A surface that mixes acids, bases and greasy patches poses an awkward chemical problem. A binder has to pair the charges and cover the nonpolar spots together, while paying for every polar group it takes out of water. This mostly helical site is such a surface, with acids like glutamate close to arginine, lysine and hydrophobic side chains.

The target is the retrovirus-related Pol polyprotein from transposon TNT 1-94 of rosids, possibly just one domain of it: MKKKYQGTTRAKRQQLQLLRSEFETLRMKSGELVTDYFSQTMAIVNKMRIHDNKTEDVTIVEKILRSMTPKFNFVVCSIGKSNDIDELSIDELQSSLLIHEHKINKQGK

The starting binder is a nanobody: QVQLVESGGGLVQAEGSLRLSCLVSGDVDDDYRMGWYRQAPGKQREFVARISYYDTTRYADSVRGRFTISKDNSKKTLYLQMGSLQPEDTAVYYCRLSSSYSYWGQGTQVTVSS

Modelled complex:
Amino acid sequence: MKKKYQGTTRAKRQQLQLLRSEFETLRMKSGELVTDYFSQTMAIVNKMRIHDNKTEDVTIVEKILRSMTPKFNFVVCSIGKSNDIDELSIDELQSSLLIHEHKINKQGK
Amino acid sequence: QVQLVESGGGLVQAEGSLRLSCLVSGDVDDDYRMGWYRQAPGKQREFVARISYYDTTRYADSVRGRFTISKDNSKKTLYLQMGSLQPEDTAVYYCRLSSSYSYWGQGTQVTVSS
Repeated sequence: MKKKYQGTTRAKRQQLQLLRSEFETLRMKSGELVTDYFSQTMAIVNKMRIHDNKTEDVTIVEKILRSMTPKFNFVVCSIGKSNDIDELSIDELQSSLLIHEHKINKQGK
Repeated sequence: QVQLVESGGGLVQAEGSLRLSCLVSGDVDDDYRMGWYRQAPGKQREFVARISYYDTTRYADSVRGRFTISKDNSKKTLYLQMGSLQPEDTAVYYCRLSSSYSYWGQGTQVTVSS
């Protein structure tokens, strides 16, 4: 009978608050690859979804856009102000950012 | 803790106007989107309008051209200006704030009579 208190409402709420804080503070670091940032972000998101399971993709998309380094500023503004952002998947966002990362790396000489 | 308090609902004649307000209080990250939803008796809650973090707006087809969503970040207040109101707009209107978590207000009743 030791499982009676597992996942109590208070403990579950505290865990989720920590994950949300981690999600909100995680930002892409200077020199970090888009792929590495997405891996870290999705690890936190997947843990949050176990607890609340209702975080919408658009919330995650907008958080990722806010977290990109300044060299992505133009693409971030273009995507963030698009009428299509509500329907943009996380995978589509990653693909778009990877394309722009490749362009930046070739132009950055 | 985040709290959302709606106000501005009431009884109004068809073709009339109302302005709903939603005051946000508590510790909210600056990075959020907000919106309005409504629920008529016996129906599911439906989307009305939202404003994104980037200040872009989206409306349900049933309210496009009649309703305007806006926000005032200095007052931490979301607005819904409702014009050309019809009896089918009668519902409880809910404010929603979404970040890493979704928060809902208690709702404000809007009743449109003919």

Residues are numbered sequentially along each chain, without an antibody numbering scheme. Every structure and outcome here is a computational prediction, and none comes from an assay. Each variant is built on the best design so far, called the parent, and compared with it.

## Tyrosine at 56

Binder T56, in CDR2, rests against target K81. How does T56Y rate as a change to binding?

Prediction: Harmful, most likely. The variant has no reliable pose, so its contacts are unknown. An aromatic ring may be too bulky for the space threonine occupies.

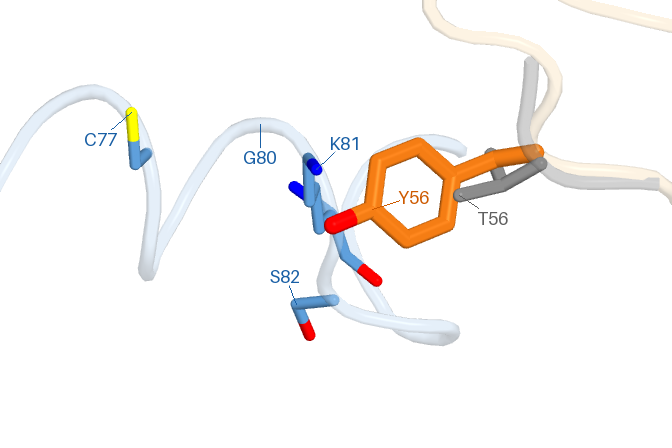
T56Y laid onto the parent's pose near target G80 and K81, with the old side chain gray, the new one orange and target residues blue. Dashes in these pictures mark polar contacts in a single prediction; some don't hold up in repeat predictions, and the text doesn't count them.

## Across CDR1 and CDR2

Binder R33 touches target V58 and forms salt bridges with E62 and D86. Binder S52 grazes target E62, and binder Y54 lies on target L65 and G80. Could you tell me whether R33N/S52T/Y54F improves affinity?

Prediction: No, affinity drops, and the model cannot place the binder with confidence. Asparagine cannot replace arginine's charge, a plausible cause, but the three substitutions are not separated here.

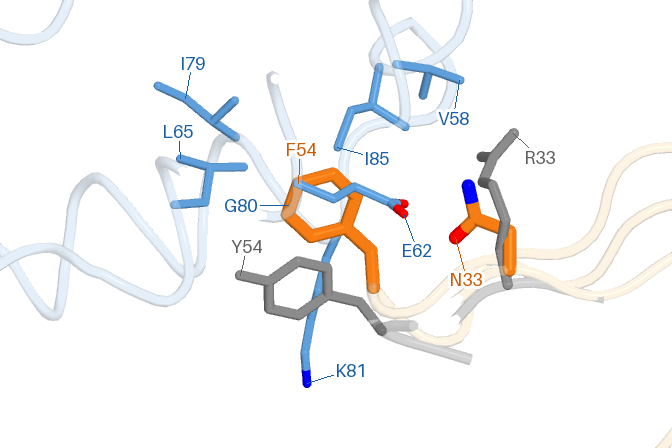
R33N and Y54F laid onto the parent's pose, with target V58, E62, L65 and G80.

## Leucine at 29

In CDR1, binder D29 sits near another acid, target E24. Is D29L tolerated without loss of affinity?

Prediction: Yes, and affinity even improves. Leucine only brushes E24, so the benefit probably comes from removing repulsion between like charges. D29L joins the parent.

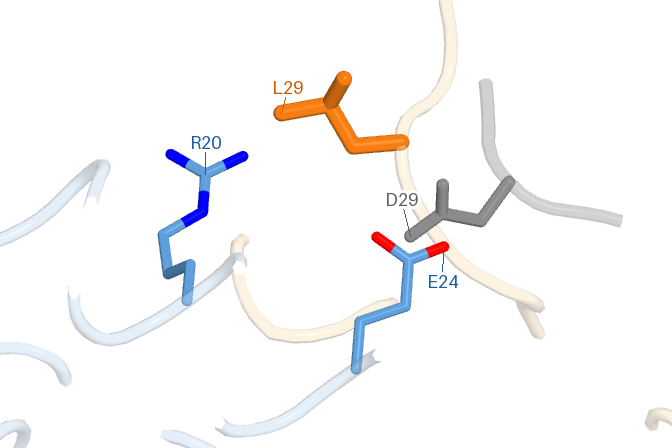
D29L beside target R20 and E24.

## Three arginines

In CDR2, binder R50 pairs with target D86, and binder R58 with target D86 and E87. In CDR3, binder R96 just reaches target E56 in this parent. Which binds more strongly, R50K/R58Q/R96W or the parent?

Prediction: The parent, by a wide margin. No dependable pose emerges. Two positive charges disappear and a third moves to a shorter side chain, which likely leaves the target's acids poorly matched, though no single substitution can be blamed.

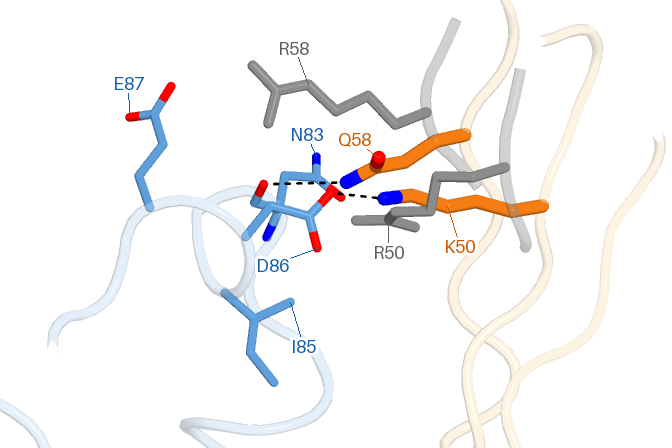
R50K and R58Q near target N83, D86 and E87.

## Along CDR3

Binder S99 skims target T55 and T59. Binder S100 lies against target R20 and F23, with a backbone hydrogen bond to T55, while binder Y103 has no lasting contact. Gain, loss or no change from S99Y/S100T/Y103L?

Prediction: No change. Y99 leans on target E24, T100 keeps the packing and hydrogen-bonds to target R20 in place of T55, and L103 stays uninvolved. The new contacts bring no net advantage, so the parent stays.

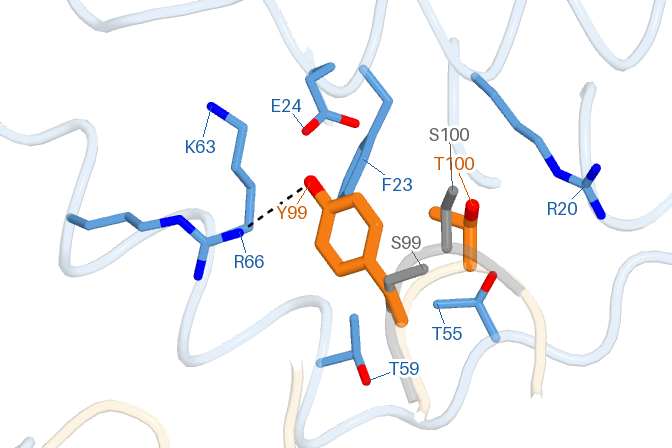
S99Y and S100T among target R20, F23, E24, T55 and T59.

## Histidine at 101

Binder Y101, in CDR3, packs against target R20. How does Y101H rate for binding?

Prediction: Neutral, most likely. Histidine keeps the packing and adds a hydrogen bond to R20. That bond may merely replace one with water, and the substitution is not kept.

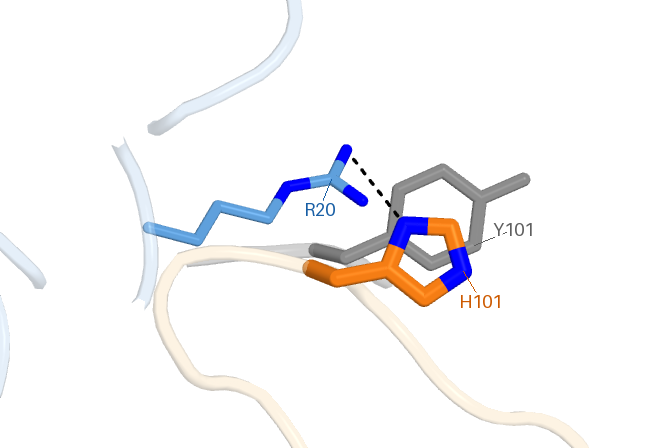
Y101H next to target R20.

## Lysine at 56

The parent still has T56 against target K81. Does T56K improve affinity?

Prediction: No, affinity falls. The lysine shifts its contact to target N83 and hydrogen-bonds there, but binder R58 loses its salt bridge to target E87. A long, positive side chain may disturb the neighbouring arginine, costing more than the new bond returns.

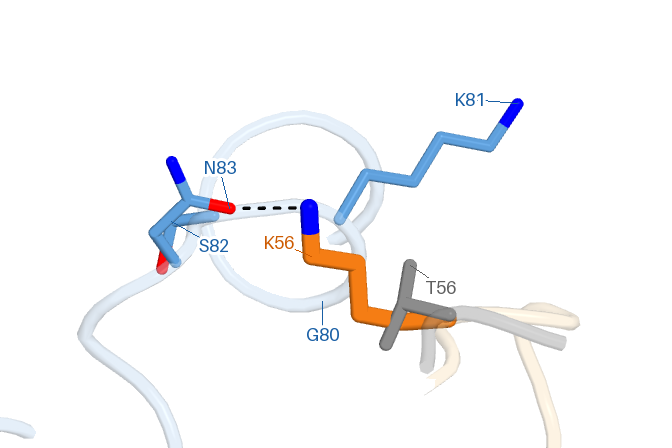
T56K with target G80, K81, S82 and N83.

## Alanine at 101

Y101A removes the binder ring that lies on target R20. Is it tolerated?

Prediction: Yes, with affinity unchanged. Even alanine touches R20. Since tyrosine, histidine and alanine fare alike, the ring seems to contribute little. The parent keeps Y101.

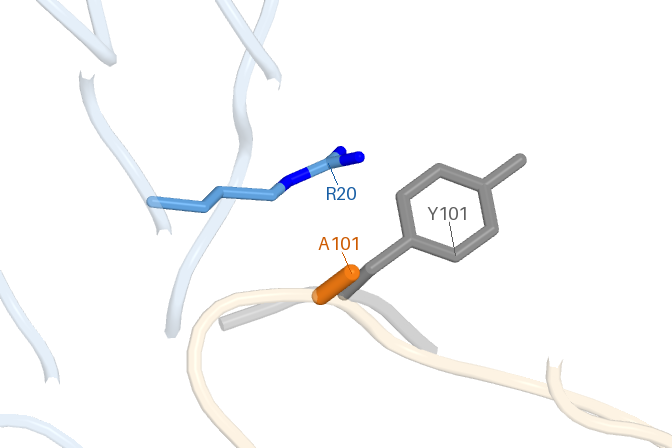
Y101A facing target R20.

## Threonine at 100

Binder S100 contacts target R20 and F23, and bonds to T55 through the backbone. Which binds more strongly, S100T alone or the parent?

Prediction: Neither; they look equivalent. Threonine preserves those contacts and also reaches target M48. There appears to be room for the extra methyl but little reward, so serine stays.

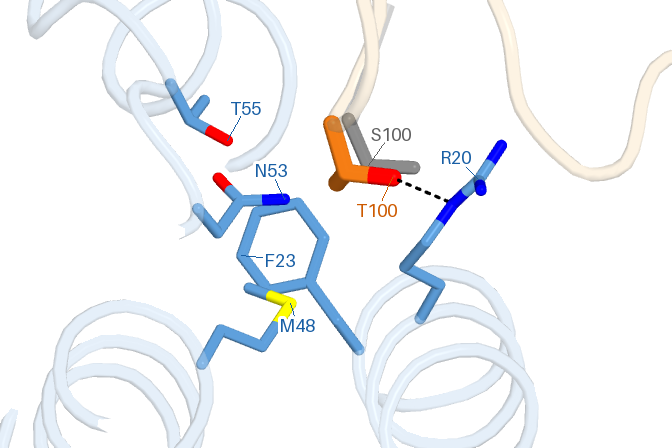
S100T among target R20, F23, M48 and T55.

## Phenylalanine at 54

The ring of binder Y54 sits on target L65 and G80. Gain, loss or no change from Y54F alone?

Prediction: Gain. Phenylalanine holds both contacts and adds target V76. This patch is nonpolar, so dropping the hydroxyl probably lets the ring settle in without burying a polar group. It also suggests that the earlier R33N/S52T/Y54F suffered from one or both of its other substitutions. Y54F is carried forward.

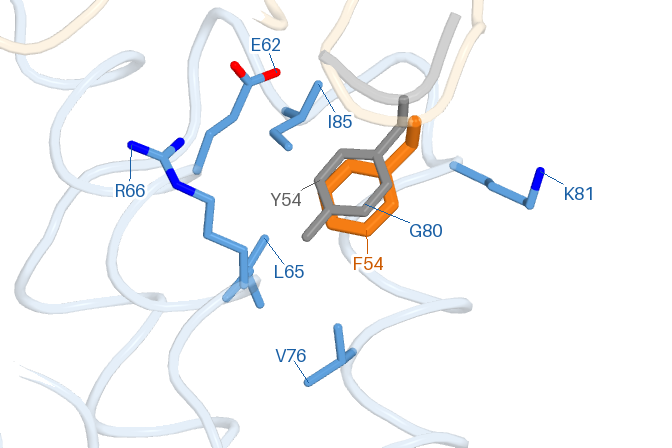
Y54F against target L65, V76 and G80.

## Lysine at 56 beside F54

With F54 in the parent, binder T56 still touches target K81. How does T56K rate in this setting?

Prediction: Probably harmful. Lysine keeps the K81 contact and hydrogen-bonds to target N83, while binder S100 gains a backbone hydrogen bond to target N53. Yet the salt bridge from binder R58 to target E87 disappears again, which strengthens the suspicion that it matters.

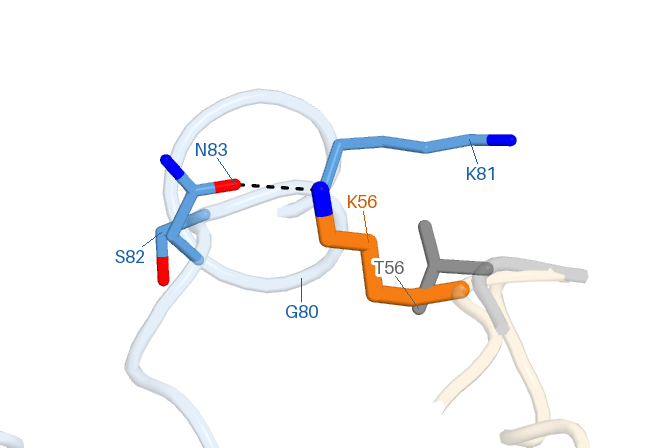
T56K in the F54 parent, near target K81 and N83.

## Tyrosine at 96

In the current parent, binder R96 forms a salt bridge with target E56. Would R96Y improve affinity?

Prediction: No, affinity drops. Tyrosine finds no stable contact with the target. The simplest reading is that a charge pair is lost with nothing to replace it.

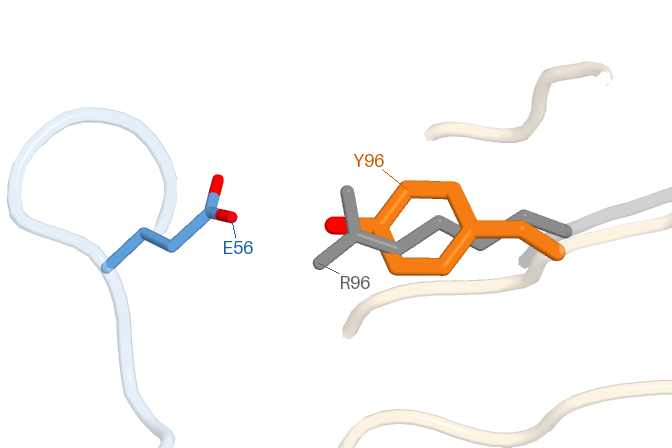
R96Y near target E56.

## Isoleucine at 99

Binder S99 makes only glancing contact with target E24 and T59. Is S99I tolerated without loss of affinity?

Prediction: Yes, affinity holds steady. Isoleucine packs against E24, as tyrosine did at this position. A charged carboxylate probably offers a greasy side chain little, and serine is retained.

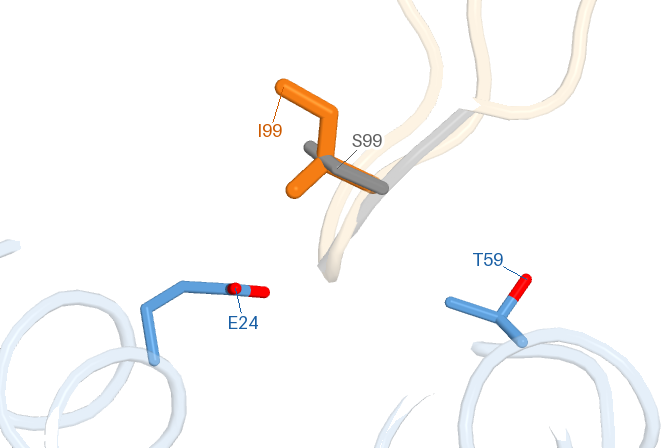
S99I with target E24 and T59.

## Threonine at 98

Binder S98, also in CDR3, grazes target T59. How does S98T rank against the parent?

Prediction: The two look equivalent. Threonine touches T59 just as lightly, so its added methyl seems to have nothing to grip. The parent is unchanged.

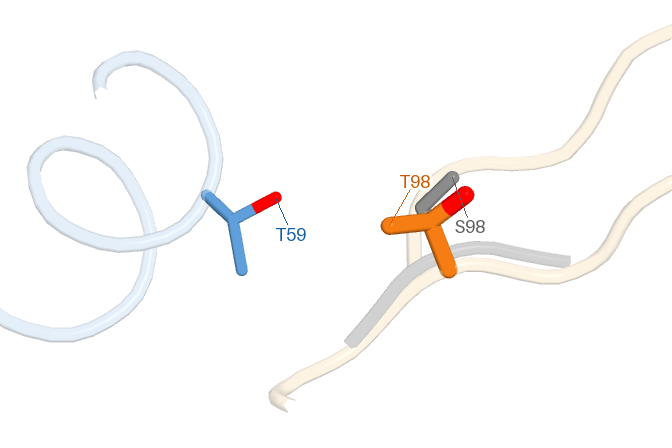
S98T beside target T59.

## Methionine at 52

In CDR2, binder S52 is only just in contact with target E62. Gain, loss or no change from S52M?

Prediction: A large loss. With no trustworthy pose, contacts cannot explain it. One possibility is that serine occupies a tight space near the salt bridges, where methionine cannot fit. Light contact need not mean spare room.

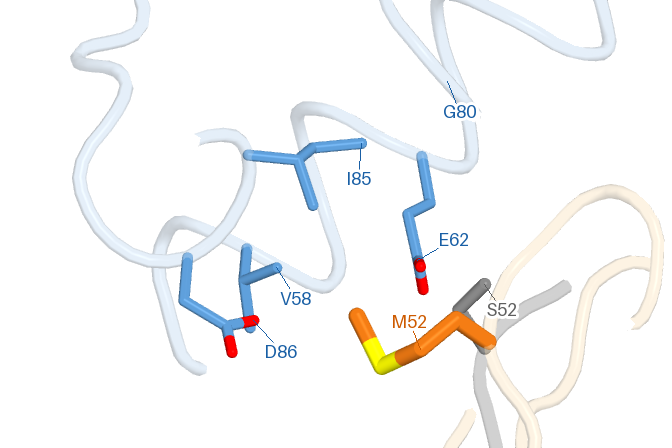
S52M with target V58, E62, I85 and D86.

## Positions 32, 98 and 101

Binder Y32, in CDR1, has no consistent target contact. Binder S98 brushes target T59, and binder Y101 rests on target R20. How does Y32F/S98A/Y101A rate?

Prediction: Beneficial, most likely. F32 now packs against target E24 and R66, while both alanines keep their predecessors' contacts. Binder S99 gains a backbone hydrogen bond to target T59, and binder S100 gives up hydrogen bonding to target E24.

Y101A alone was neutral in an earlier parent, and the new ring contacts make Y32F a tempting explanation, but neither Y32F nor S98A is tested alone. All three enter the parent.

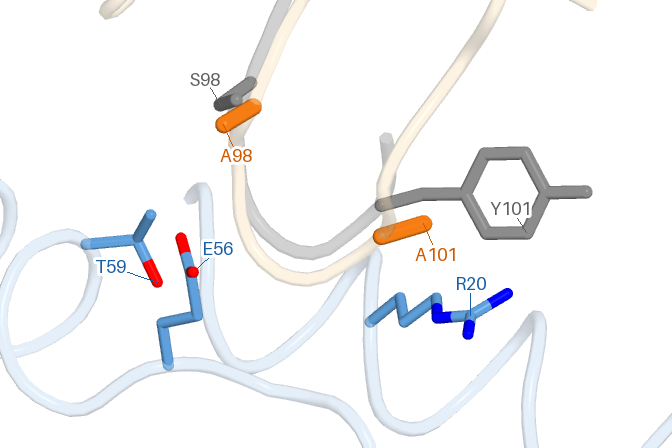
S98A and Y101A with target R20, E56 and T59.

## Positions 32, 33 and 56

Binder F32 lies on target E24 and R66. Binder R33 touches target V58 and pairs with E62 and D86, and binder T56 meets target K81. Does F32N/R33P/T56K improve affinity?

Prediction: No, affinity drops sharply. N32 barely reaches target R66, and P33 skims target E62 and R66 with no salt bridges. Binder Y53 loses its hold on target E62, and binder F54 on target I85.

There are new contacts: K56 hydrogen-bonds to target N83, binder R50 pairs with target E62, and binder S100 hydrogen-bonds to target E24. They apparently cannot offset the lost packing and charge. T56K is already unfavorable alone, and the share due to each CDR1 substitution is unknown.

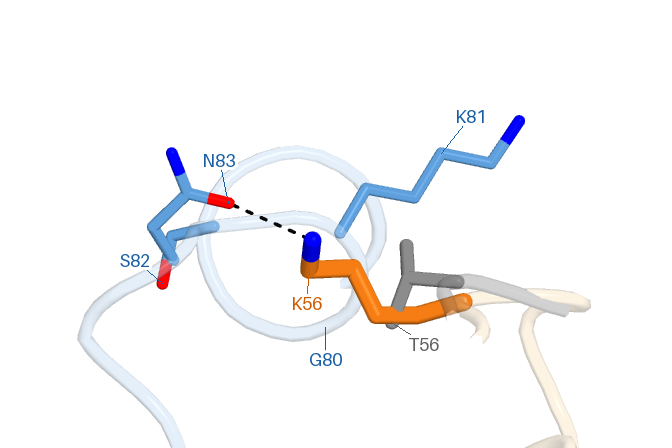
T56K from this triple variant, near target K81 and N83.

## What this target wants

The best design carries D29L/Y32F/Y54F/S98A/Y101A: QVQLVESGGGLVQAEGSLRLSCLVSGDVLDDFRMGWYRQAPGKQREFVARISYFDTTRYADSVRGRFTISKDNSKKTLYLQMGSLQPEDTAVYYCRLASSASYWGQGTQVTVSS

It is predicted to bind far better than the start, with moderate confidence in the modelled interface.

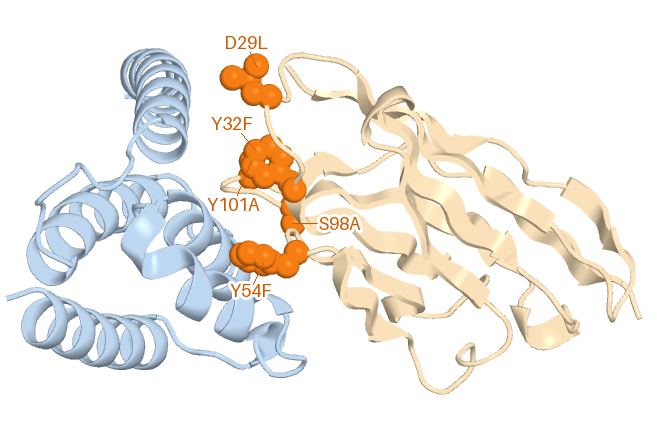
The whole final complex, with the target pale blue, the binder pale orange and side chains that differ from the start as orange spheres.

The predictions favor arginines facing the target's acids: binder R33 with E62 and D86, R50 with D86, R58 with D86 and E87, and R96 with E56. Only R96 is tested alone, but every variant that replaces any of them fares worse. Charge matching is local, since binder D30 pairs with target R27 while position 29, near target E24, does better with leucine than with an acid.

Aromatic rings supply much of the modelled packing. Position 54 prefers phenylalanine to tyrosine against target L65, V76, G80 and I85. Binder Y53 lies on target E62 and R66, and binder F32 on target E24 and R66, though its individual benefit is unproven.

Positions 98 to 101 look permissive: small residues suffice, and extra side-chain contacts there bring no predicted gain. Positions 52 and 56 look strict, favoring the original serine and threonine. The predictions argue against enlarging either one, and against trading a salt bridge for a new hydrogen bond.